# A minibinder against phosphoglycerate mutase

The starting design is a 63-residue minibinder that lays its first helix and first strand against phosphoglycerate mutase from the candidate phyla of Bacteria.

Target sequence: MVETTIIFLRHGAVKNDKRIIYGRLPGFPLSELGIEQVKKSAQSLSRYPISRIYTSPLLRTGQTAKILSKKLHLQPKISELLIEVKLIFQGMPIDEYKKKIQAHLYDQKYLKKGQESIGQIERRMLRFVKMIEKRHKNKTVLVVSHGDPIVILKAVTTGQKFTWEYKRDNYLITAGWMILKVVKDKFNWQNTS

Starting design: NDEELEELAFAIVYEVVDYFAQDEGYEEVIVDYTLEGGILTIYLELIDPEGEVKLVTVIVRIN

Modelled complex:
């Protein structure tokens, strides 16, 4: 029986002196705290038989993957499928975003304005999982991505609706990780950060 | 300095990945890269909607 293990890790804390929603904007590296968080996670993750690292193409995830690479001696690959949600609100002050937008991000009025939908995110994340199953049979793969993509994948693979309440109750901390085990389209999640 | 060069290299990699995913419409863009002596070499595996694979190499001098 073929089992594929995928460890999804959220990037470390980001340096954000402007206190804006950084989304896919350039110029948002890991903070000093973020670097230390990832070093601690890398130490914990060294106990797993990780054979490959994949990362989102954004600076903060690339830097996270580089720290993991040094500890695990694995050169990461980049997959566009792992990228952060396309946020039409990137650049917005964080406090304003949390007050006015966060609970309503995926409402139809914003989807019509170009906000990436939950369904679009589900499709690309499931396509990534399918690629990993095909390429890494009976292996463990470490994957660096973002909060919403990971939690949306968890929701759809466990038959849950991705709502604001689900996101609030299931969100990963920075440099936190979850383990997904896949056997013939059956998904089993474990929280381990 | 080496950190700034690595950040620039990764920014270029992101732009290349985004171009193939968004402008050329490939469904999967999987990338390795090397950075040696100011030469950034980007190895792309591009998968179209039919599942056909194309291998592309992009070479960029940075610095």
């Amino acid at each position: 029986m073929v089992e594929t293990t995928i460890i999804f890790l959220r990037h470390g804390a980001v340096k954000n002196d402007k206190r804006i929603i950084y989304g896919r904007l350039p110029g948002f590296p890991l903070s000093e705290l973020g670097i230390e968080q990832v070093k601690k996670s890398a130490q914990s993750l060294s106990r797993y038989p990780i054979s490959r690292i994949y990362t989102s193409p954004l600076l903060r995830t690339g830097q996270t993957a580089k720290i993991l690479s040094k500890k695990l001696h694995l050169q990461p690959k980049i997959s566009e499928l792992l990228i952060e949600v396309k946020l039409i609100f990137q650049g917005m002050p964080i406090d304003e975003y949390k007050k006015k937008i966060q609970a309503h991000l995926y409402d139809q009025k914003y989807l019509k304005k170009g906000q990436e939908s939950i369904g679009q995110i589900e499709r690309r994340m499931l396509r990534f999982v399918k690629m990993i199953e095909k390429r890494h049979k009976n292996k463990t793969v470490l994957v660096v991505s973002h909060g919403d993509p990971i939690v949306i994948l968890k929701a759809v693979t466990t038959g849950q609706k991705f709502t604001w309440e689900y996101k609030r109750d299931n969100y990963l901390i920075t440099a936190g990780w979850m383990i997904l085990k896949v056997v013939k389209d059956k998904f089993n999640w474990q929280n381990t950060s | 300095n080496d950190e700034e060069l690595e950040e620039l290299a990764f920014a270029i990699v992101y732009e290349v990945v985004d171009y193939f995913a968004q402008d050329e419409g490939y469904e999967e863009v999987i990338v390795d890269y090397t950075l040696e002596g100011g030469i950034l070499t980007i190895y792309l595996e591009l998968i179209d909607p039919e599942g056909e694979v194309k291998l592309v190499t992009v070479i960029v001098r940075i610095n």

The binder's helix covers the target's P57, L58 and L59. Its strand forms backbone hydrogen bonds with the target's I78 and E80, while acidic binder side chains pair with K77, R127 and R135. All structures and binding outcomes here come from a model, not from measurement. Each design is made from the baseline, the best design so far, and compared with it.

## The first strand and the helix face

Is the E28P design going to bind the target worse? Yes, it is predicted to be far worse. The binder's E28 lies against the target's L81 and forms a salt bridge with R127. With proline, the model finds no reliable placement for the binder. Proline removes the charge and restricts the backbone, and either could unsettle the strand.

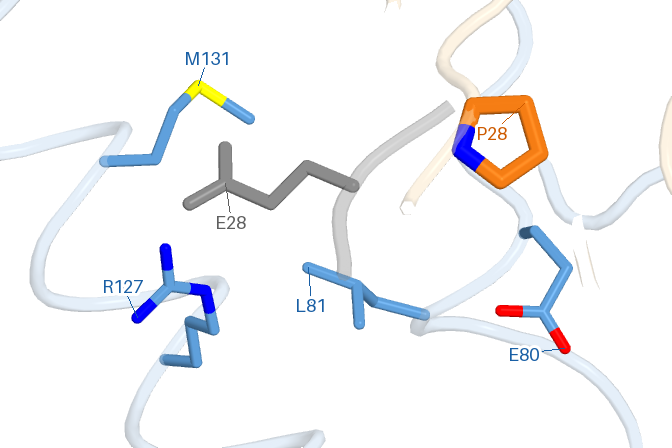
E28P laid onto the earlier pose near E80, L81, R127 and M131, with the old side chain gray, the new one orange and target residues blue. The close-ups each come from a single predicted structure, whose polar contacts are dashed; the text counts only contacts that most of the models share.

Is F10E worse at binding than the baseline? Yes, far worse in the prediction. In the binder's helix, F10 covers the target's P57, L58, L59, G62 and I78. Glutamate leaves the complex uncertain, probably because this largely nonpolar patch cannot repay the cost of taking a charge out of water.

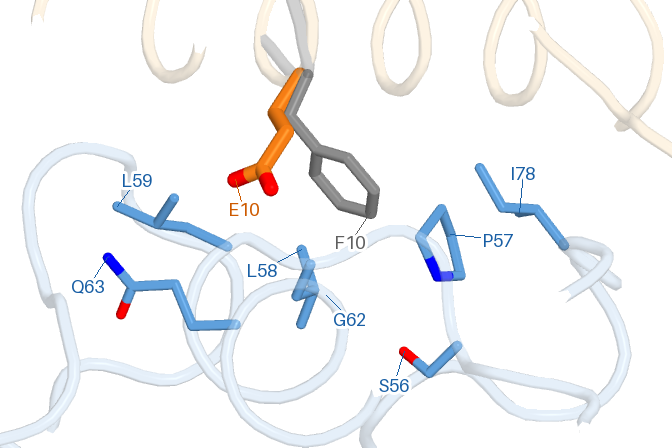
F10E laid onto the earlier pose near the target's P57, L58, L59, G62 and I78.

Does F10Q increase binding, decrease it or leave it unchanged? Predicted binding decreases sharply. The ring's nonpolar contacts again give way to an unsettled pose. Glutamine is neutral, so polarity seems to be a problem here even without charge.

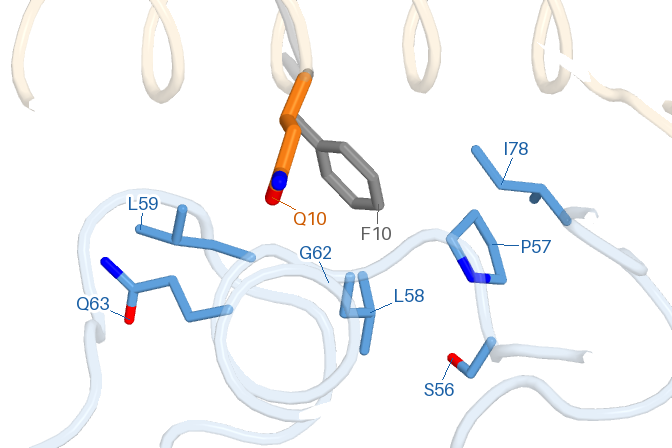
F10Q beside the target's P57, L58, L59, G62 and I78.

Is there any binding benefit from D32N? No benefit is predicted, and no real harm. The binder's strand residue D32 forms a salt bridge with the target's K77, whereas asparagine only grazes P76 and K77. The binder's E45 picks up a bridge to K77, which may compensate, although E28 loses its bridge to R127.

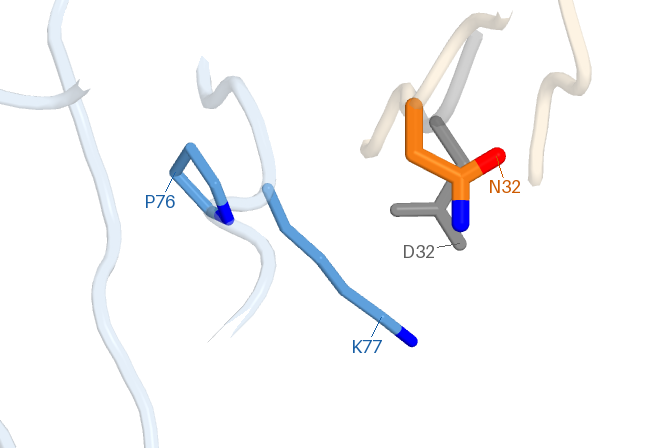
D32N beside the target's P76 and K77.

Is the F10M design going to bind worse? No, it is predicted to bind better. Methionine keeps contact with the target's L59 and G62 but gives up P57, L58 and I78. Elsewhere, the binder's E28 loses its bridge to R127 and D32 lies less closely against K77. These losses do not explain the gain, though a flexible nonpolar chain may fit more easily than a rigid ring. F10M enters the baseline.

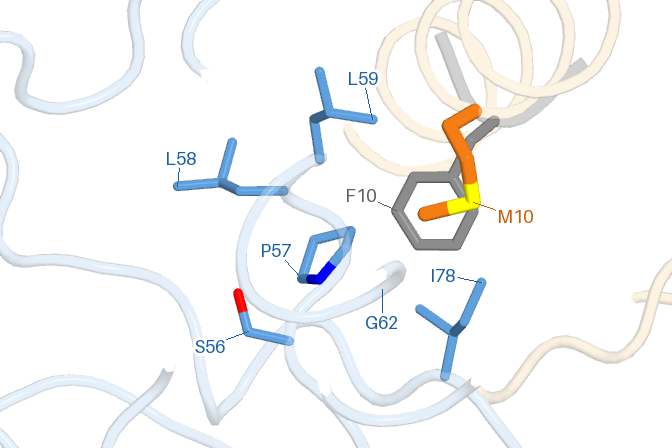
F10M beside the target's P57, L58, L59, G62 and I78.

## Around the target's K77, I78 and L59

Is I30E worse at binding than this baseline? Yes, the model makes it far worse. The binder's strand residue I30 rests against the target's K77 and M131, and with glutamate no dependable pose emerges. Despite the positive charge nearby, this baseline appears to rely on the nonpolar contact.

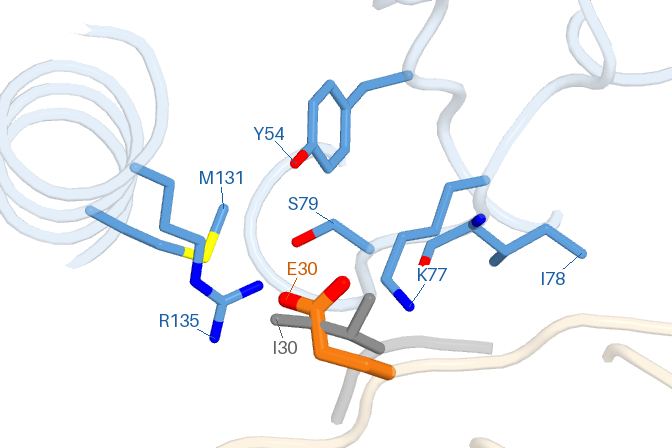
I30E among the target's K77, I78, M131 and R135.

Does V13F raise binding, lower it or leave it alone? It lowers predicted binding greatly. The binder's helix residue V13 only brushes the target's I78, and with phenylalanine the model cannot settle on a complex. A light contact need not mean spare room, and the ring may crowd the interface.

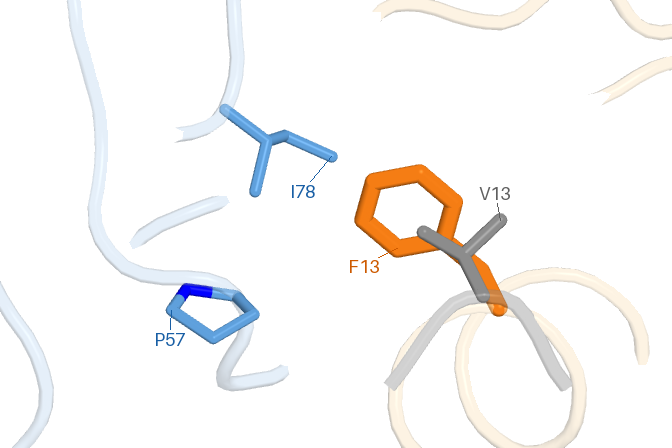
V13F laid onto the earlier pose near the target's P57 and I78.

Any binding benefit from V31I? None, it is a large predicted liability. Like valine, the new strand residue touches the target's I78 and hydrogen-bonds to its backbone. The binder even gains contacts, from M10 to P57 and from V29 to E80, so contacts do not account for the loss. The added bulk may strain the fit.

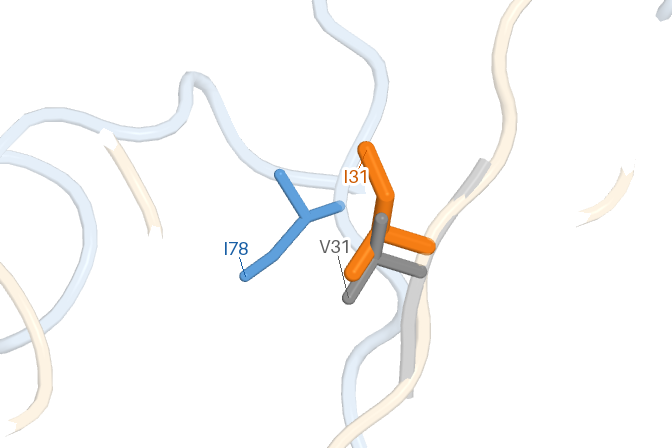
V31I beside the target's I78.

Is the A11E design going to bind worse? No, better binding is predicted. The binder's helix residue A11 has no lasting contact with the target. Glutamate reaches P26 and L59 and hydrogen-bonds to the backbone of G27, which plausibly anchors the helix to that target loop. A11E joins F10M in the baseline.

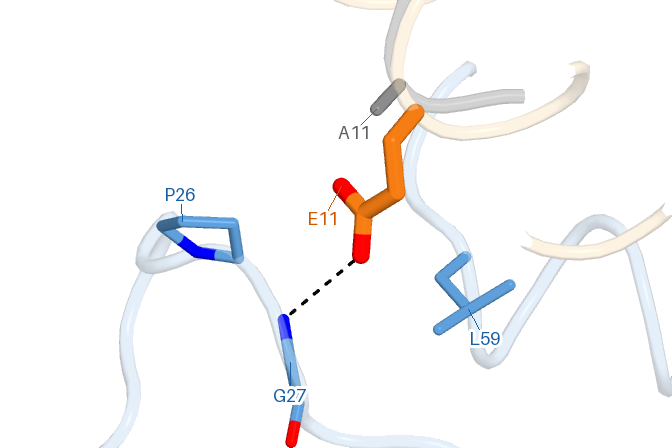
A11E beside the target's P26, G27 and L59.

## Facing the target's arginines

Is E45Q worse at binding than the baseline? Yes, it is computed to be far worse. On the binder's second strand, E45 forms a salt bridge with the target's R135. Glutamine has nearly the same shape but yields no convincing complex, which suggests that the charge itself matters.

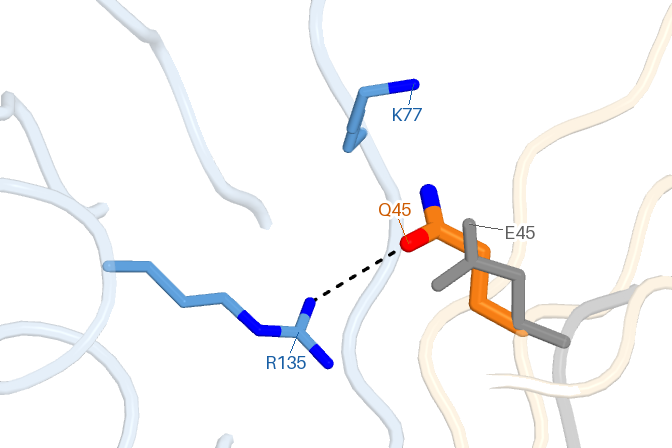
E45Q near the target's K77 and R135.

What does E27M do to binding? It decreases predicted binding steeply. The binder's strand residue E27 lies along the target's R127 and forms a salt bridge with it. Methionine only skims E80, L81 and R127. The lost bridge may matter in this baseline, or a long nonpolar chain may suit these charged surroundings poorly.

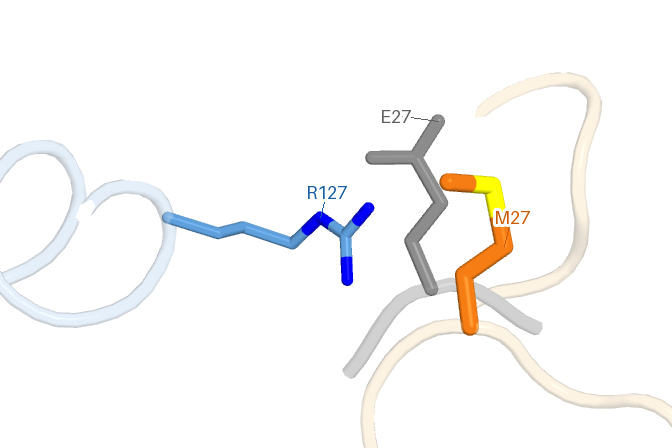
E27M beside the target's R127.

Is any binding benefit expected from I47A? No, a large loss is. On the binder's second strand, I47 makes only glancing contact with the target's R135. Alanine makes no lasting contact, and the binder's E28 also comes away from L81. Isoleucine may work mainly by supporting the neighboring strand.

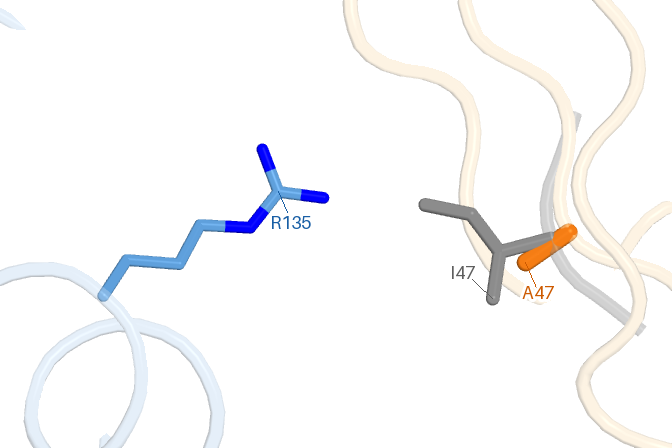
I47A near the target's R135.

## Along the helix

Is the E11D design going to bind worse? Yes, it is predicted to be worse. The binder's E11 touches the target's P26 and L59 and hydrogen-bonds to G27. Aspartate keeps the charge but loses that bond and hardly reaches P26 or L59. Being one carbon shorter, it probably cannot span the gap.

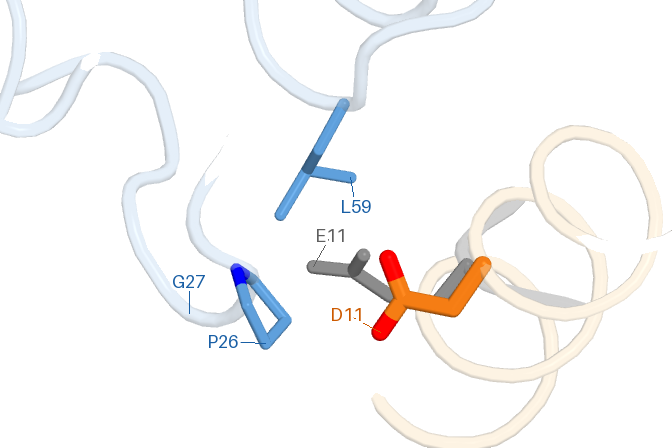
E11D beside the target's P26, G27 and L59.

Is A21P worse at binding than the baseline? Yes, by a wide margin in the model. The binder's helix residue A21 sits against the target's E80, and proline loses that contact. Proline also lacks the amide hydrogen used in helical hydrogen bonding, so it may distort this end of the helix.

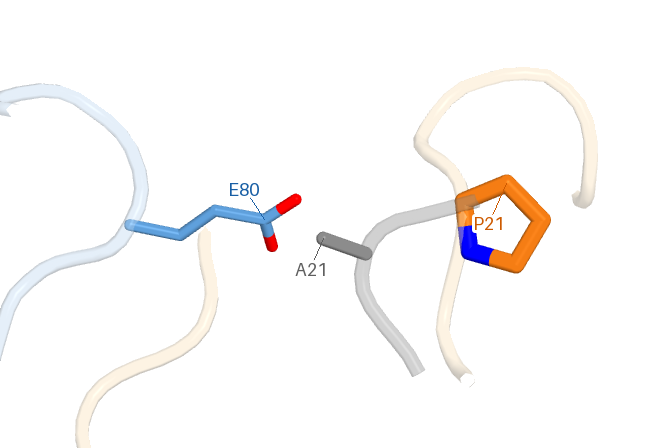
A21P near the target's E80.

## Along the pairing strand

Does I30K increase binding, decrease it or make no difference? A large decrease is predicted. The binder's I30 still rests on the target's K77 and M131, and lysine leaves the binder without a trustworthy position. It replaces a nonpolar contact this baseline seems to need, and its charge may be repelled by the target's K77 and R135.

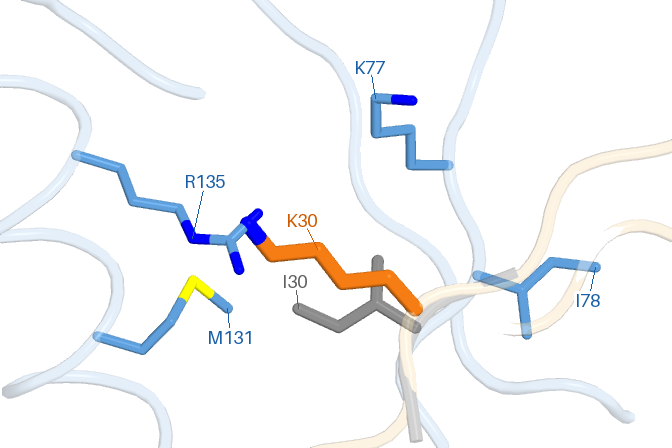
I30K laid onto the earlier pose near the target's K77, I78, M131 and R135.

Any binding benefit from V31A? Yes, a predicted benefit. The binder's alanine keeps the backbone hydrogen bond with the target's I78 while giving up valine's side-chain packing there. Since isoleucine fares far worse, a small residue may let the paired strands sit more comfortably. V31A is carried forward with F10M and A11E.

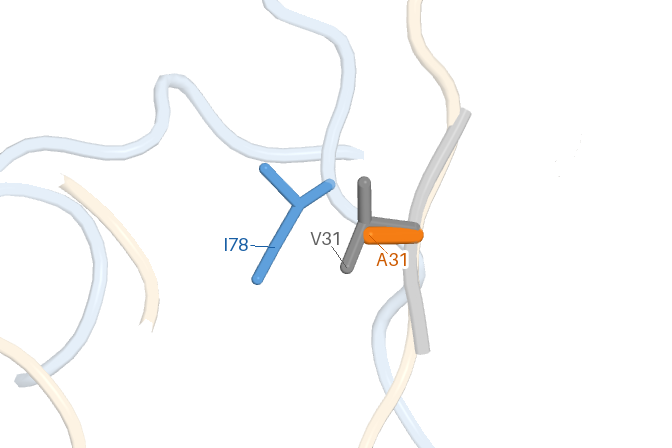
V31A beside the target's I78.

Is I30E, made on this baseline, going to bind worse? No, about equally in the prediction. The binder's I30 now has only faint contact with the target's K77, I78, M131 and R135. Glutamate lies against K77 and forms salt bridges with both K77 and R135. Elsewhere, the binder's E45 gains a bridge to K77 and A31 meets I78, but E28 lets go of R127 and D32 loses its bridge to K77.

These exchanges may cancel out. The earlier I30E design lacks A11E and V31A, and the tolerance here may reflect isoleucine having less packing to lose. The baseline keeps I30.

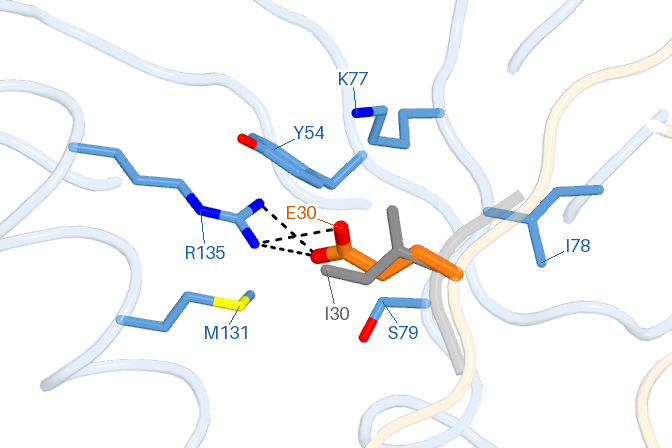
I30E among the target's K77, I78, M131 and R135.

Is E27A worse at binding than the baseline? No, it is predicted to be about equivalent. Here the binder's E27 touches the target's R127 without a salt bridge, and alanine only brushes L81 and R127. Unlike E27M, this mutation has no bridge to break and adds no long nonpolar chain. Either difference could explain the milder result. The baseline keeps E27.

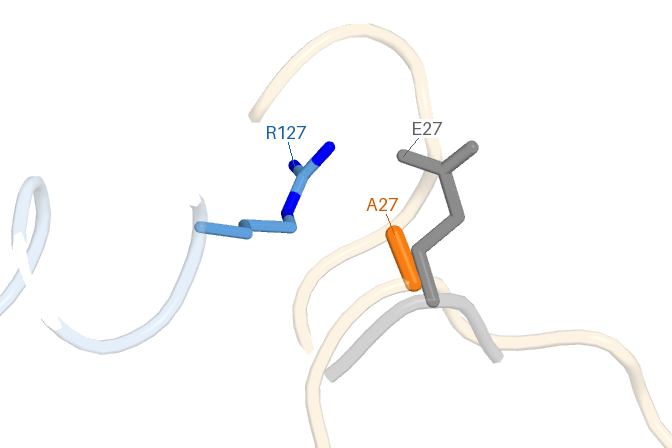
E27A beside the target's R127.

## What this target wants

The best design is F10M+A11E+V31A. It is predicted to bind far better than the start, and the model is confident in its interface.

Final design: NDEELEELAMEIVYEVVDYFAQDEGYEEVIADYTLEGGILTIYLELIDPEGEVKLVTVIVRIN

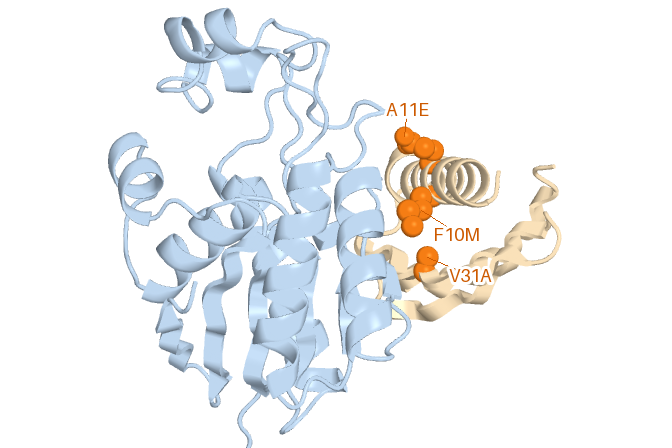
The final complex, with the target pale blue, the binder pale orange and the side chains that differ from the start as orange spheres.

On the binder's helix, the predictions favor a flexible nonpolar residue at position 10, where methionine ends up against the target's L59, G62, Q63 and K66. At 11 they favor glutamate, long enough to reach the backbone of G27. The binder's E6, E7, Y14, V17 and Y33 also contact the target, but their preferences are untested.

On the strands, the favored design keeps backbone hydrogen bonds from the binder's 29 and 31 to the target's E80 and I78, with a small side chain at 31. It pairs the binder's E45 with R135 and E28 with R127, and retains isoleucine at 47. The acids at 27 and 32 can each be replaced in the baselines tested, by alanine and asparagine respectively. Isoleucine is the safer choice at 30, where glutamate is tolerated only with A11E and V31A in place.

The predictions argue against polar residues at the binder's position 10, added bulk at 13 or 31, proline at 21 or 28, methionine at 27, lysine at 30, and removing the charge at 45.